Side-chain changes in a minibinder against a SnoaL-like protein

The starting design was a helical minibinder of 67 residues, modelled with its second and third helices lying across the strands and adjoining loops of a SnoaL-like protein from Blastococcus. All structures here were computed, and every verdict on binding came from calculation rather than experiment.

Target sequence: MSVATTEDLRARSCREVLADRLRLRRAGELEEDLRRNYHPDLVVLTAREVFRGHDGLRASAHRLWKAIGGGGSYRYSFALADERTALLEWSGRDADVLVRCGVDSYLIEDGWIRAQTIHYRVEDVALSTDGDLLAATGTPQAHRDDDPDRLPSLTDD

Starting design: SEEEEELKEEAYKIIKEAVKFIKSVGASKEEVEIFYKLSLPVVKRGKYKSAISFLKNIMKVFEKEAK

From the binder's helix 2, L38 nestled against target S105, Y106, L107, A115, Q116 and T117, while R45 paired with target E89. From helix 3, F54 rested on target L45, T46, T117 and H119. Binder E31 and E65 both formed salt bridges with target R52. This design served as the first lead, and each variant was built from and compared with the current lead. Changes always refer to binder residues.

1. R45M+K47F+F54L. R45 and the loop residue K47 both formed salt bridges with target E89, and F54 covered the patch around target L45. The variant was predicted to bind worse and had no reliable pose. Removing both positive partners of E89 while shrinking an aromatic contact may have been too costly.

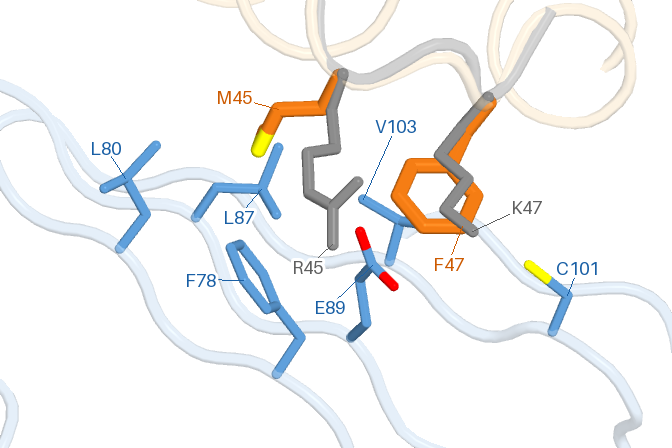
R45M and K47F near target F78, L87 and E89, overlaid on the earlier pose, with old side chains gray, new ones orange and target residues blue. In every panel, a dashed line is a polar contact in that particular model; the text counts only contacts that most of the models share.

2. L40K+S50Q+M59K. S50, in helix 3, grazed target V103 and H119, whereas L40 and M59 had no steady partner. By the model, this variant was less likely to bind, and its placement was uncertain. Lost contacts did not explain this, though replacing two hydrophobic residues with lysine might have disturbed the binder's own packing.

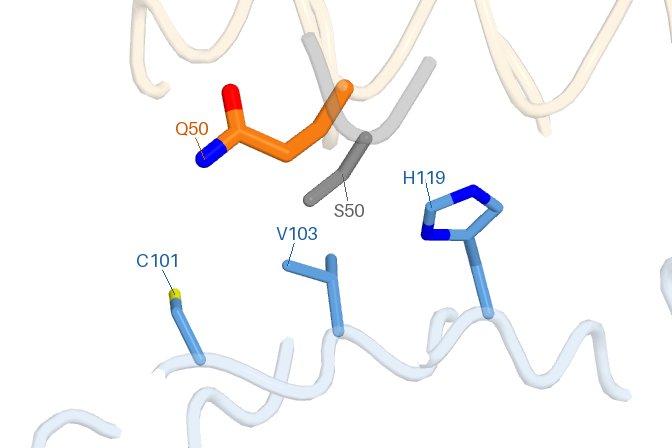
S50Q beside target C101, V103 and H119.

3. K37H+L38Q+V42L. Along helix 2, K37 sat near the like-charged target R84, L38 filled its broad site and made a backbone hydrogen bond to target S105, and V42 touched target L87 and V103. Predicted binding was worse, with no dependable pose. A polar amide may have suited the enclosed site less well than leucine.

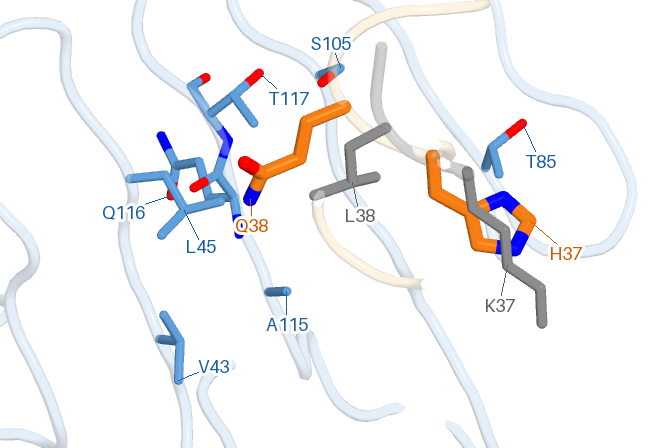
L38Q and K37H on the earlier pose, near target T85, S105, A115 and T117.

4. A51K+S53D+F62M. In helix 3, A51 and S53 lacked steady contacts, and F62 only brushed target L45 and V50. The model judged the variant less likely to bind and could not place it confidently. Such sparse original contacts offered no clear explanation.

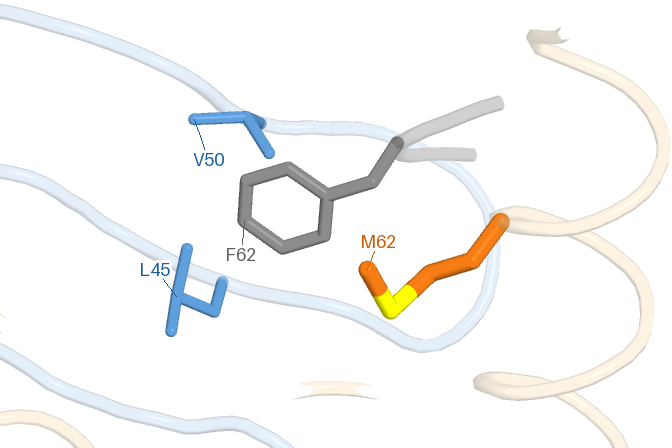
F62M on the earlier pose, beside target L45 and V50.

5. K47M+I52V+I58Y. K47 paired with target E89, I52 had no regular partner, and I58 lightly touched target L45 and T46. This combination was predicted to bind worse, and its pose was unresolved. It gave up a salt bridge and put a bulky ring at position 58, but the two effects could not be separated.

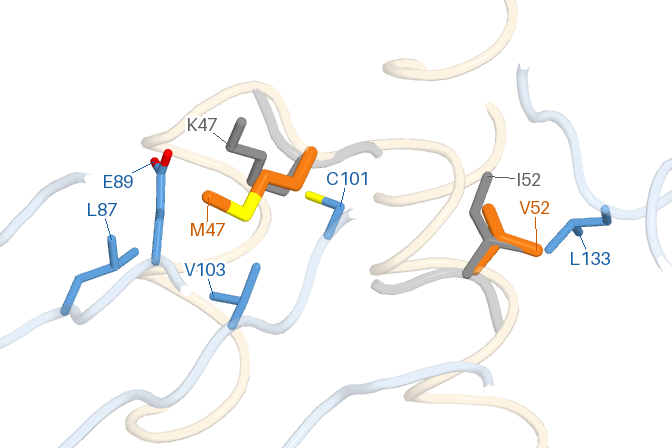
K47M and I52V on the earlier pose, with target L87, E89 and V103.

6. K37S+L38F+S50E. K37 lay near target R84, L38 against the strands bearing target S105 and T117, and S50 just within reach of target V103 and H119. Binding was less likely by the model, which found no convincing pose. Any relief of charge repulsion may have been outweighed by fitting a rigid ring into the leucine's space.

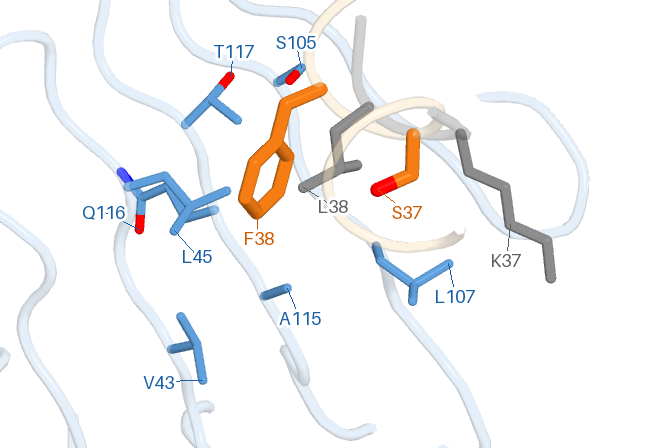
L38F and K37S on the earlier pose, near target S105, L107 and T117.

7. I34N+K47L+S50Q. I34, in helix 2, skimmed target L107 and A115, K47 bridged to target E89, and S50 grazed target V103 and H119. The variant was predicted to bind far better and became the current lead. N34 packed on L107, L47 on E89 and V103, and Q50 on V103 and H119. Closer packing apparently outweighed the lost salt bridge, with R45 still serving E89. No single change could take the credit, since S50Q had also appeared in variant 2, and other hydrophobic residues at 47 in variants 1 and 5.

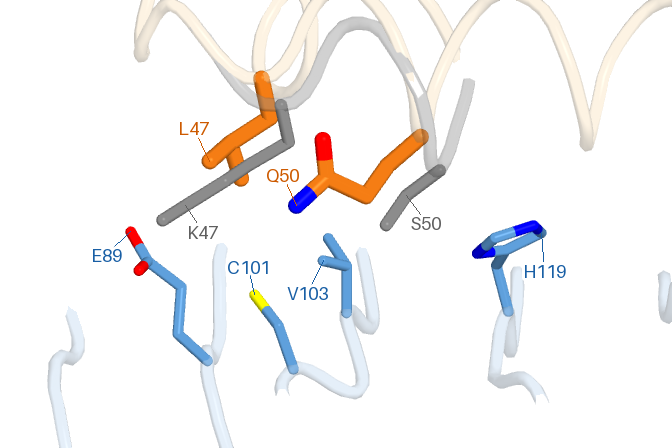
K47L and S50Q with target E89, V103 and H119.

8. E33K+P41A+V42Y. In the current lead, E33 had no steady contact, P41 barely reached target T85 and L87, and V42 lay on target V103. The model rated this variant far less likely to bind and gave no trustworthy pose. A charge reversal, a larger side chain and the loss of a proline that may have shaped helix 2 were all possible causes.

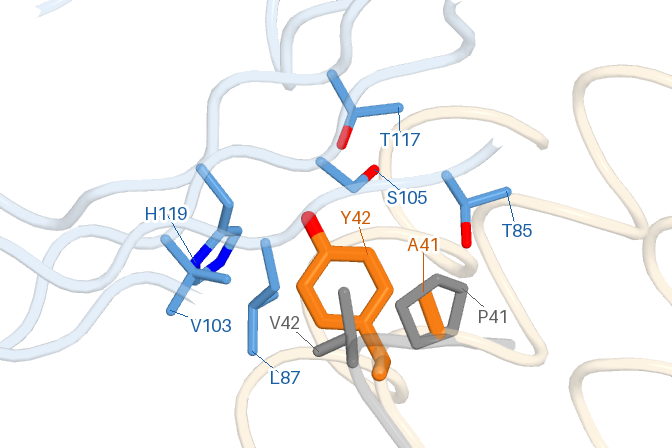
V42Y and P41A on the earlier pose, near target T85, L87 and V103.

9. R45V+Q50F+E65A. R45 lay across target F78 and L87 and paired with E89, Q50 met target V103 and H119, and E65 touched target V50 and paired with R52. Predicted binding was far worse, and no firm pose emerged. Removing salt bridges at both ends of the interface was a plausible reason, and valine also lacked arginine's reach.

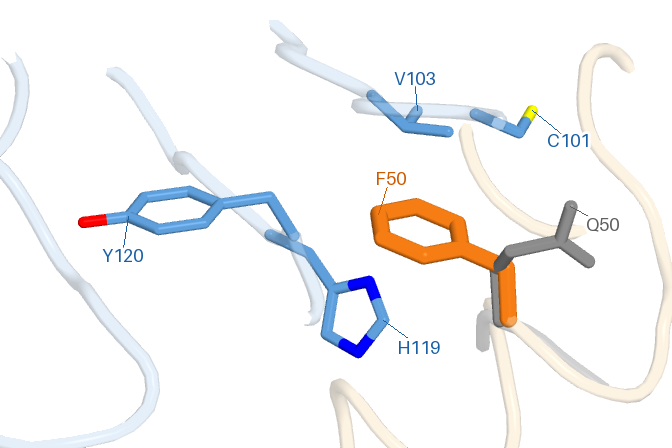
Q50F on the earlier pose, beside target C101, V103 and H119.

10. Y12E+V42Y+N57E. Y12, in helix 1, had no steady contact, V42 touched target V103, and N57 touched target A47. By the model, the variant was far more likely to bind, and it became the current lead. Y42 packed on V103 and S105 and hydrogen-bonded to T117, while E57 stayed on A47 and E12 made no steady contact. Elsewhere, binder K37 gained contact with target L107, binder L47 reached target L87, and binder K44 formed a salt bridge with target D82. Tyrosine probably suited this mixed surface by offering both a ring and a hydroxyl. Its presence in variant 8, however, showed that the accompanying changes mattered.

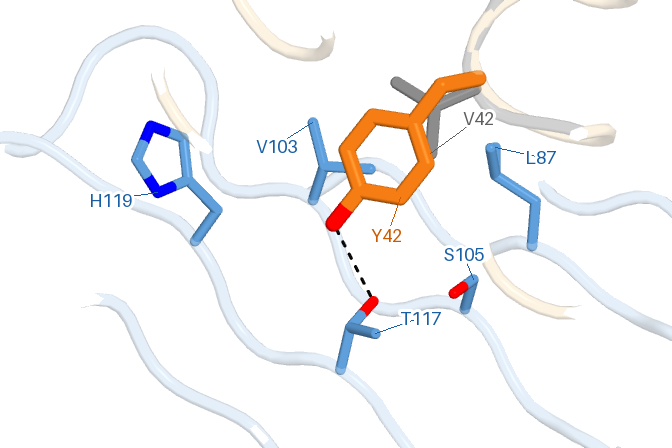
V42Y among target V103, S105 and T117.

11. Y42L+Q50K+E57Q. Y42 packed on target V103 and S105 and hydrogen-bonded to T117, Q50 touched V103, and E57 touched target A47. The variant was predicted to bind far worse and could not be placed reliably. Leucine could not supply the tyrosine's hydrogen bond, although the two changes in charge may also have contributed.

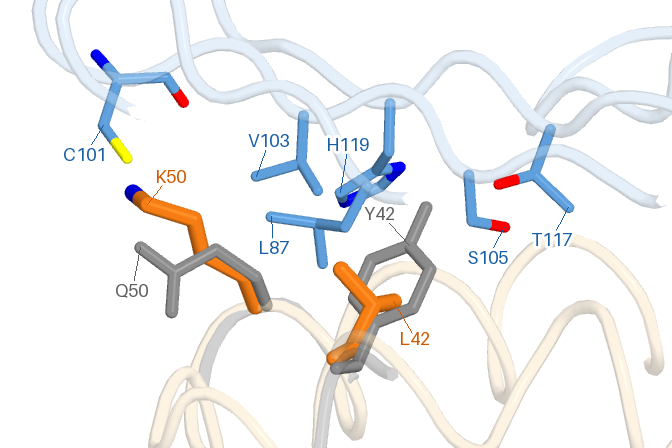
Y42L and Q50K on the earlier pose, with target V103, S105 and T117.

12. V32I+E33K+L38G. V32 and E33 had no lasting contacts, whereas L38 packed on target Y106, L107 and A115 through T117. Binding became far less likely in the model, with no settled pose. Glycine presumably left the site empty and made the helix more flexible.

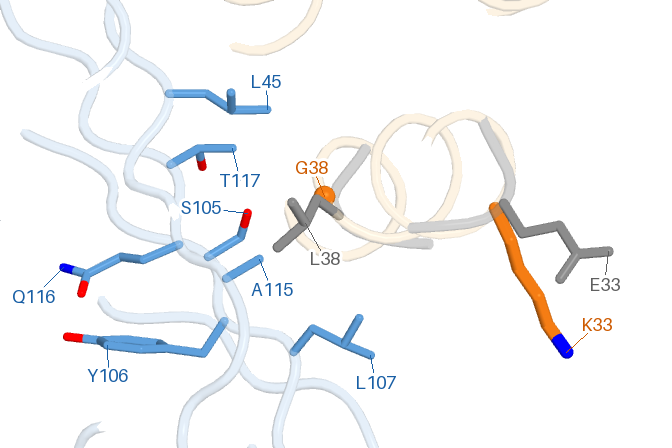
L38G and E33K on the earlier pose, near target Y106, L107 and A115.

13. K44R+F54H+I58F. K44 paired with target D82, F54 covered target L45, T46, T117 and H119, and I58 also leaned on L45. The prediction was for far worse binding, without a credible pose. Arginine preserved the charge, so the likelier causes were the more polar ring at 54 and the added bulk at 58.

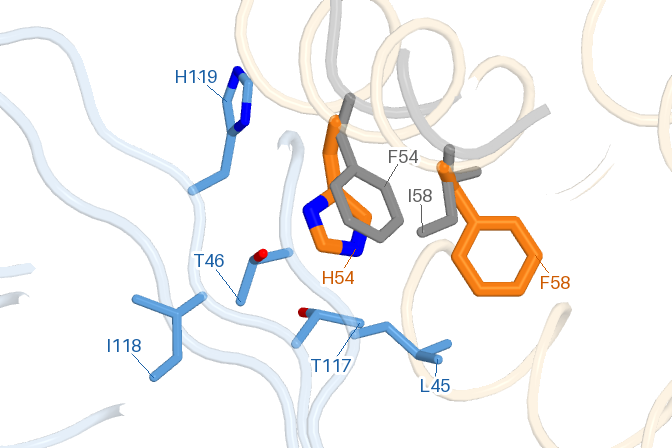
F54H and I58F on the earlier pose, beside target L45, T46 and H119.

14. L38M+S53H+F62L. L38 occupied its usual site, S53 hydrogen-bonded to target H119, and F62 packed on target L45. This variant was far less likely to bind, by the model. M38 kept the leucine's contacts, but H53 lost the hydrogen bond and only grazed target A47, and L62 had no steady partner. Binder Y42 also lost its packing on target S105, and binder R45 on target L87. The losses suggested that the helix 3 changes had loosened the wider fit, though methionine could have played a part.

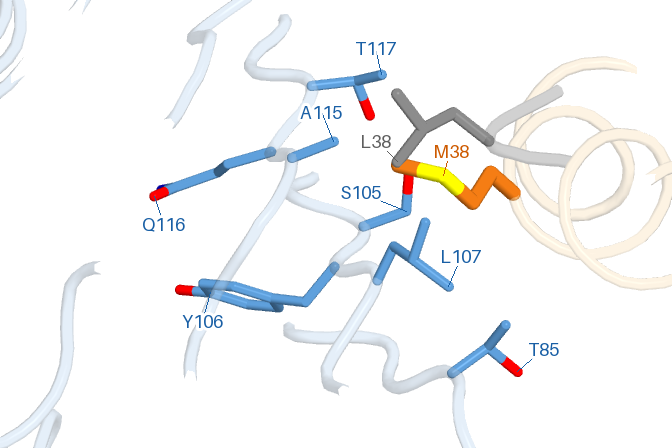
L38M with target S105, Y106, L107 and T117.

15. L38F+I58S+F62A. L38 was seated by target L107 and A115, and both I58 and F62 rested on target L45. The model predicted far worse binding and left the pose in doubt. The smaller residues probably uncovered L45, while phenylalanine at 38 may have fitted poorly, as suspected in variant 6.

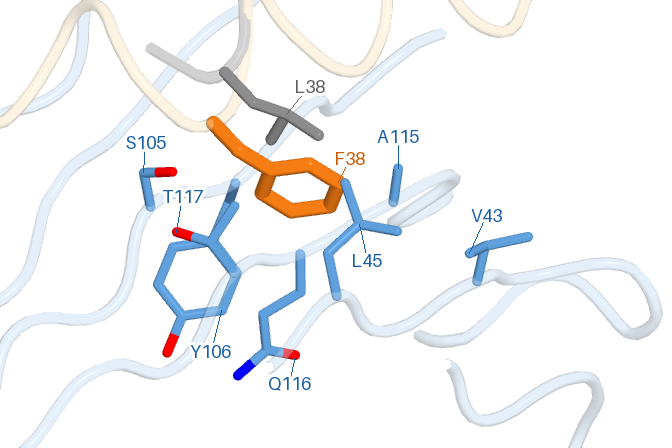
L38F on the earlier pose, near target S105, Y106 and T117.

16. P41M+F54T+V61Y. P41 touched target L87, F54 lay on the patch around target L45, and V61 met the target loop at R48 and E49. Binding was predicted to be far worse, and no clear pose was found. Threonine could hardly have covered the same area as phenylalanine, and the two enlarged residues may have added crowding.

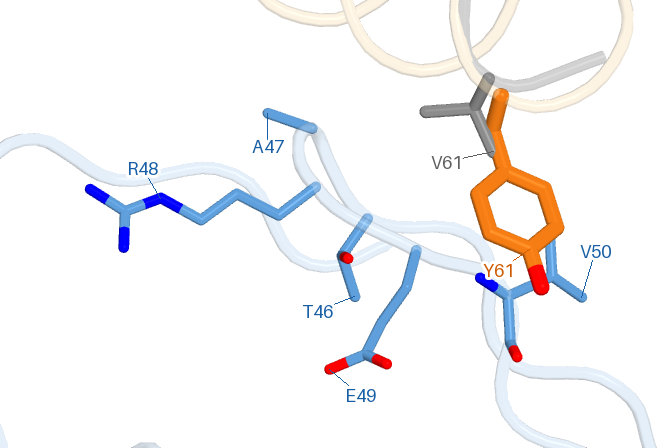
V61Y on the earlier pose, beside target A47, R48 and E49.

17. L38D+I58W+V61W. L38 packed between target Y106 and T117 and their neighbors, I58 on target L45, and V61 on target R48 and E49. The model found the variant far less likely to bind and offered no secure pose. Burying a negative charge at 38 was probably costly, and the two tryptophans may have lacked room.

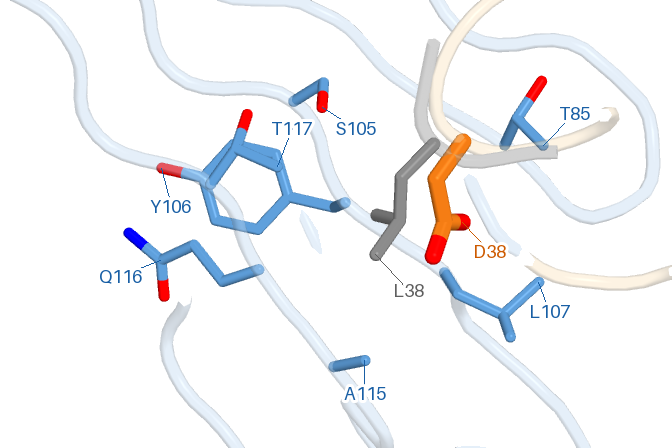
L38D on the earlier pose, with target Y106, L107, A115 and T117.

The best design overall was variant 10, which carried Y12E+I34N+V42Y+K47L+S50Q+N57E. It was predicted to bind far better than the starting design, and its modelled interface was confident.

Final design: SEEEEELKEEAEKIIKEAVKFIKSVGASKEEVENFYKLSLPYVKRGLYKQAISFLKEIMKVFEKEAK

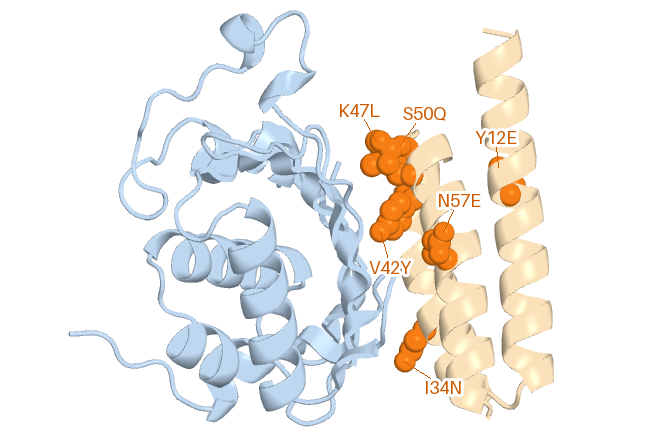
The whole final complex, with the target pale blue, the binder pale orange and side chains that differ from the start as orange spheres.

Because changes came in groups, preferences at single positions remained inferences. On the binder's helix 2, the predictions favored leucine at 38 against target Y106, L107 and A115 through T117, and tyrosine at 42 to cover target V103 and hydrogen-bond to T117. They also favored positive side chains at 44 and 45, facing target D82 and E89. Leucine at loop position 47 and glutamine at 50 completed the packing around target V103. On helix 3, the favored arrangement was a small hydrogen-bonding serine at 53 for target H119, hydrophobic F54, I58 and F62 around target L45, and a compact valine at 61.

The predictions argued against combinations that made position 38 polar, tiny or aromatic, replaced F54 or P41, removed R45, shrank F62, or put large rings at 58 and 61. Overall, they favored closely fitted hydrophobic side chains over the target's strands, supported by well-placed hydrogen bonds and by salt bridges at the edge.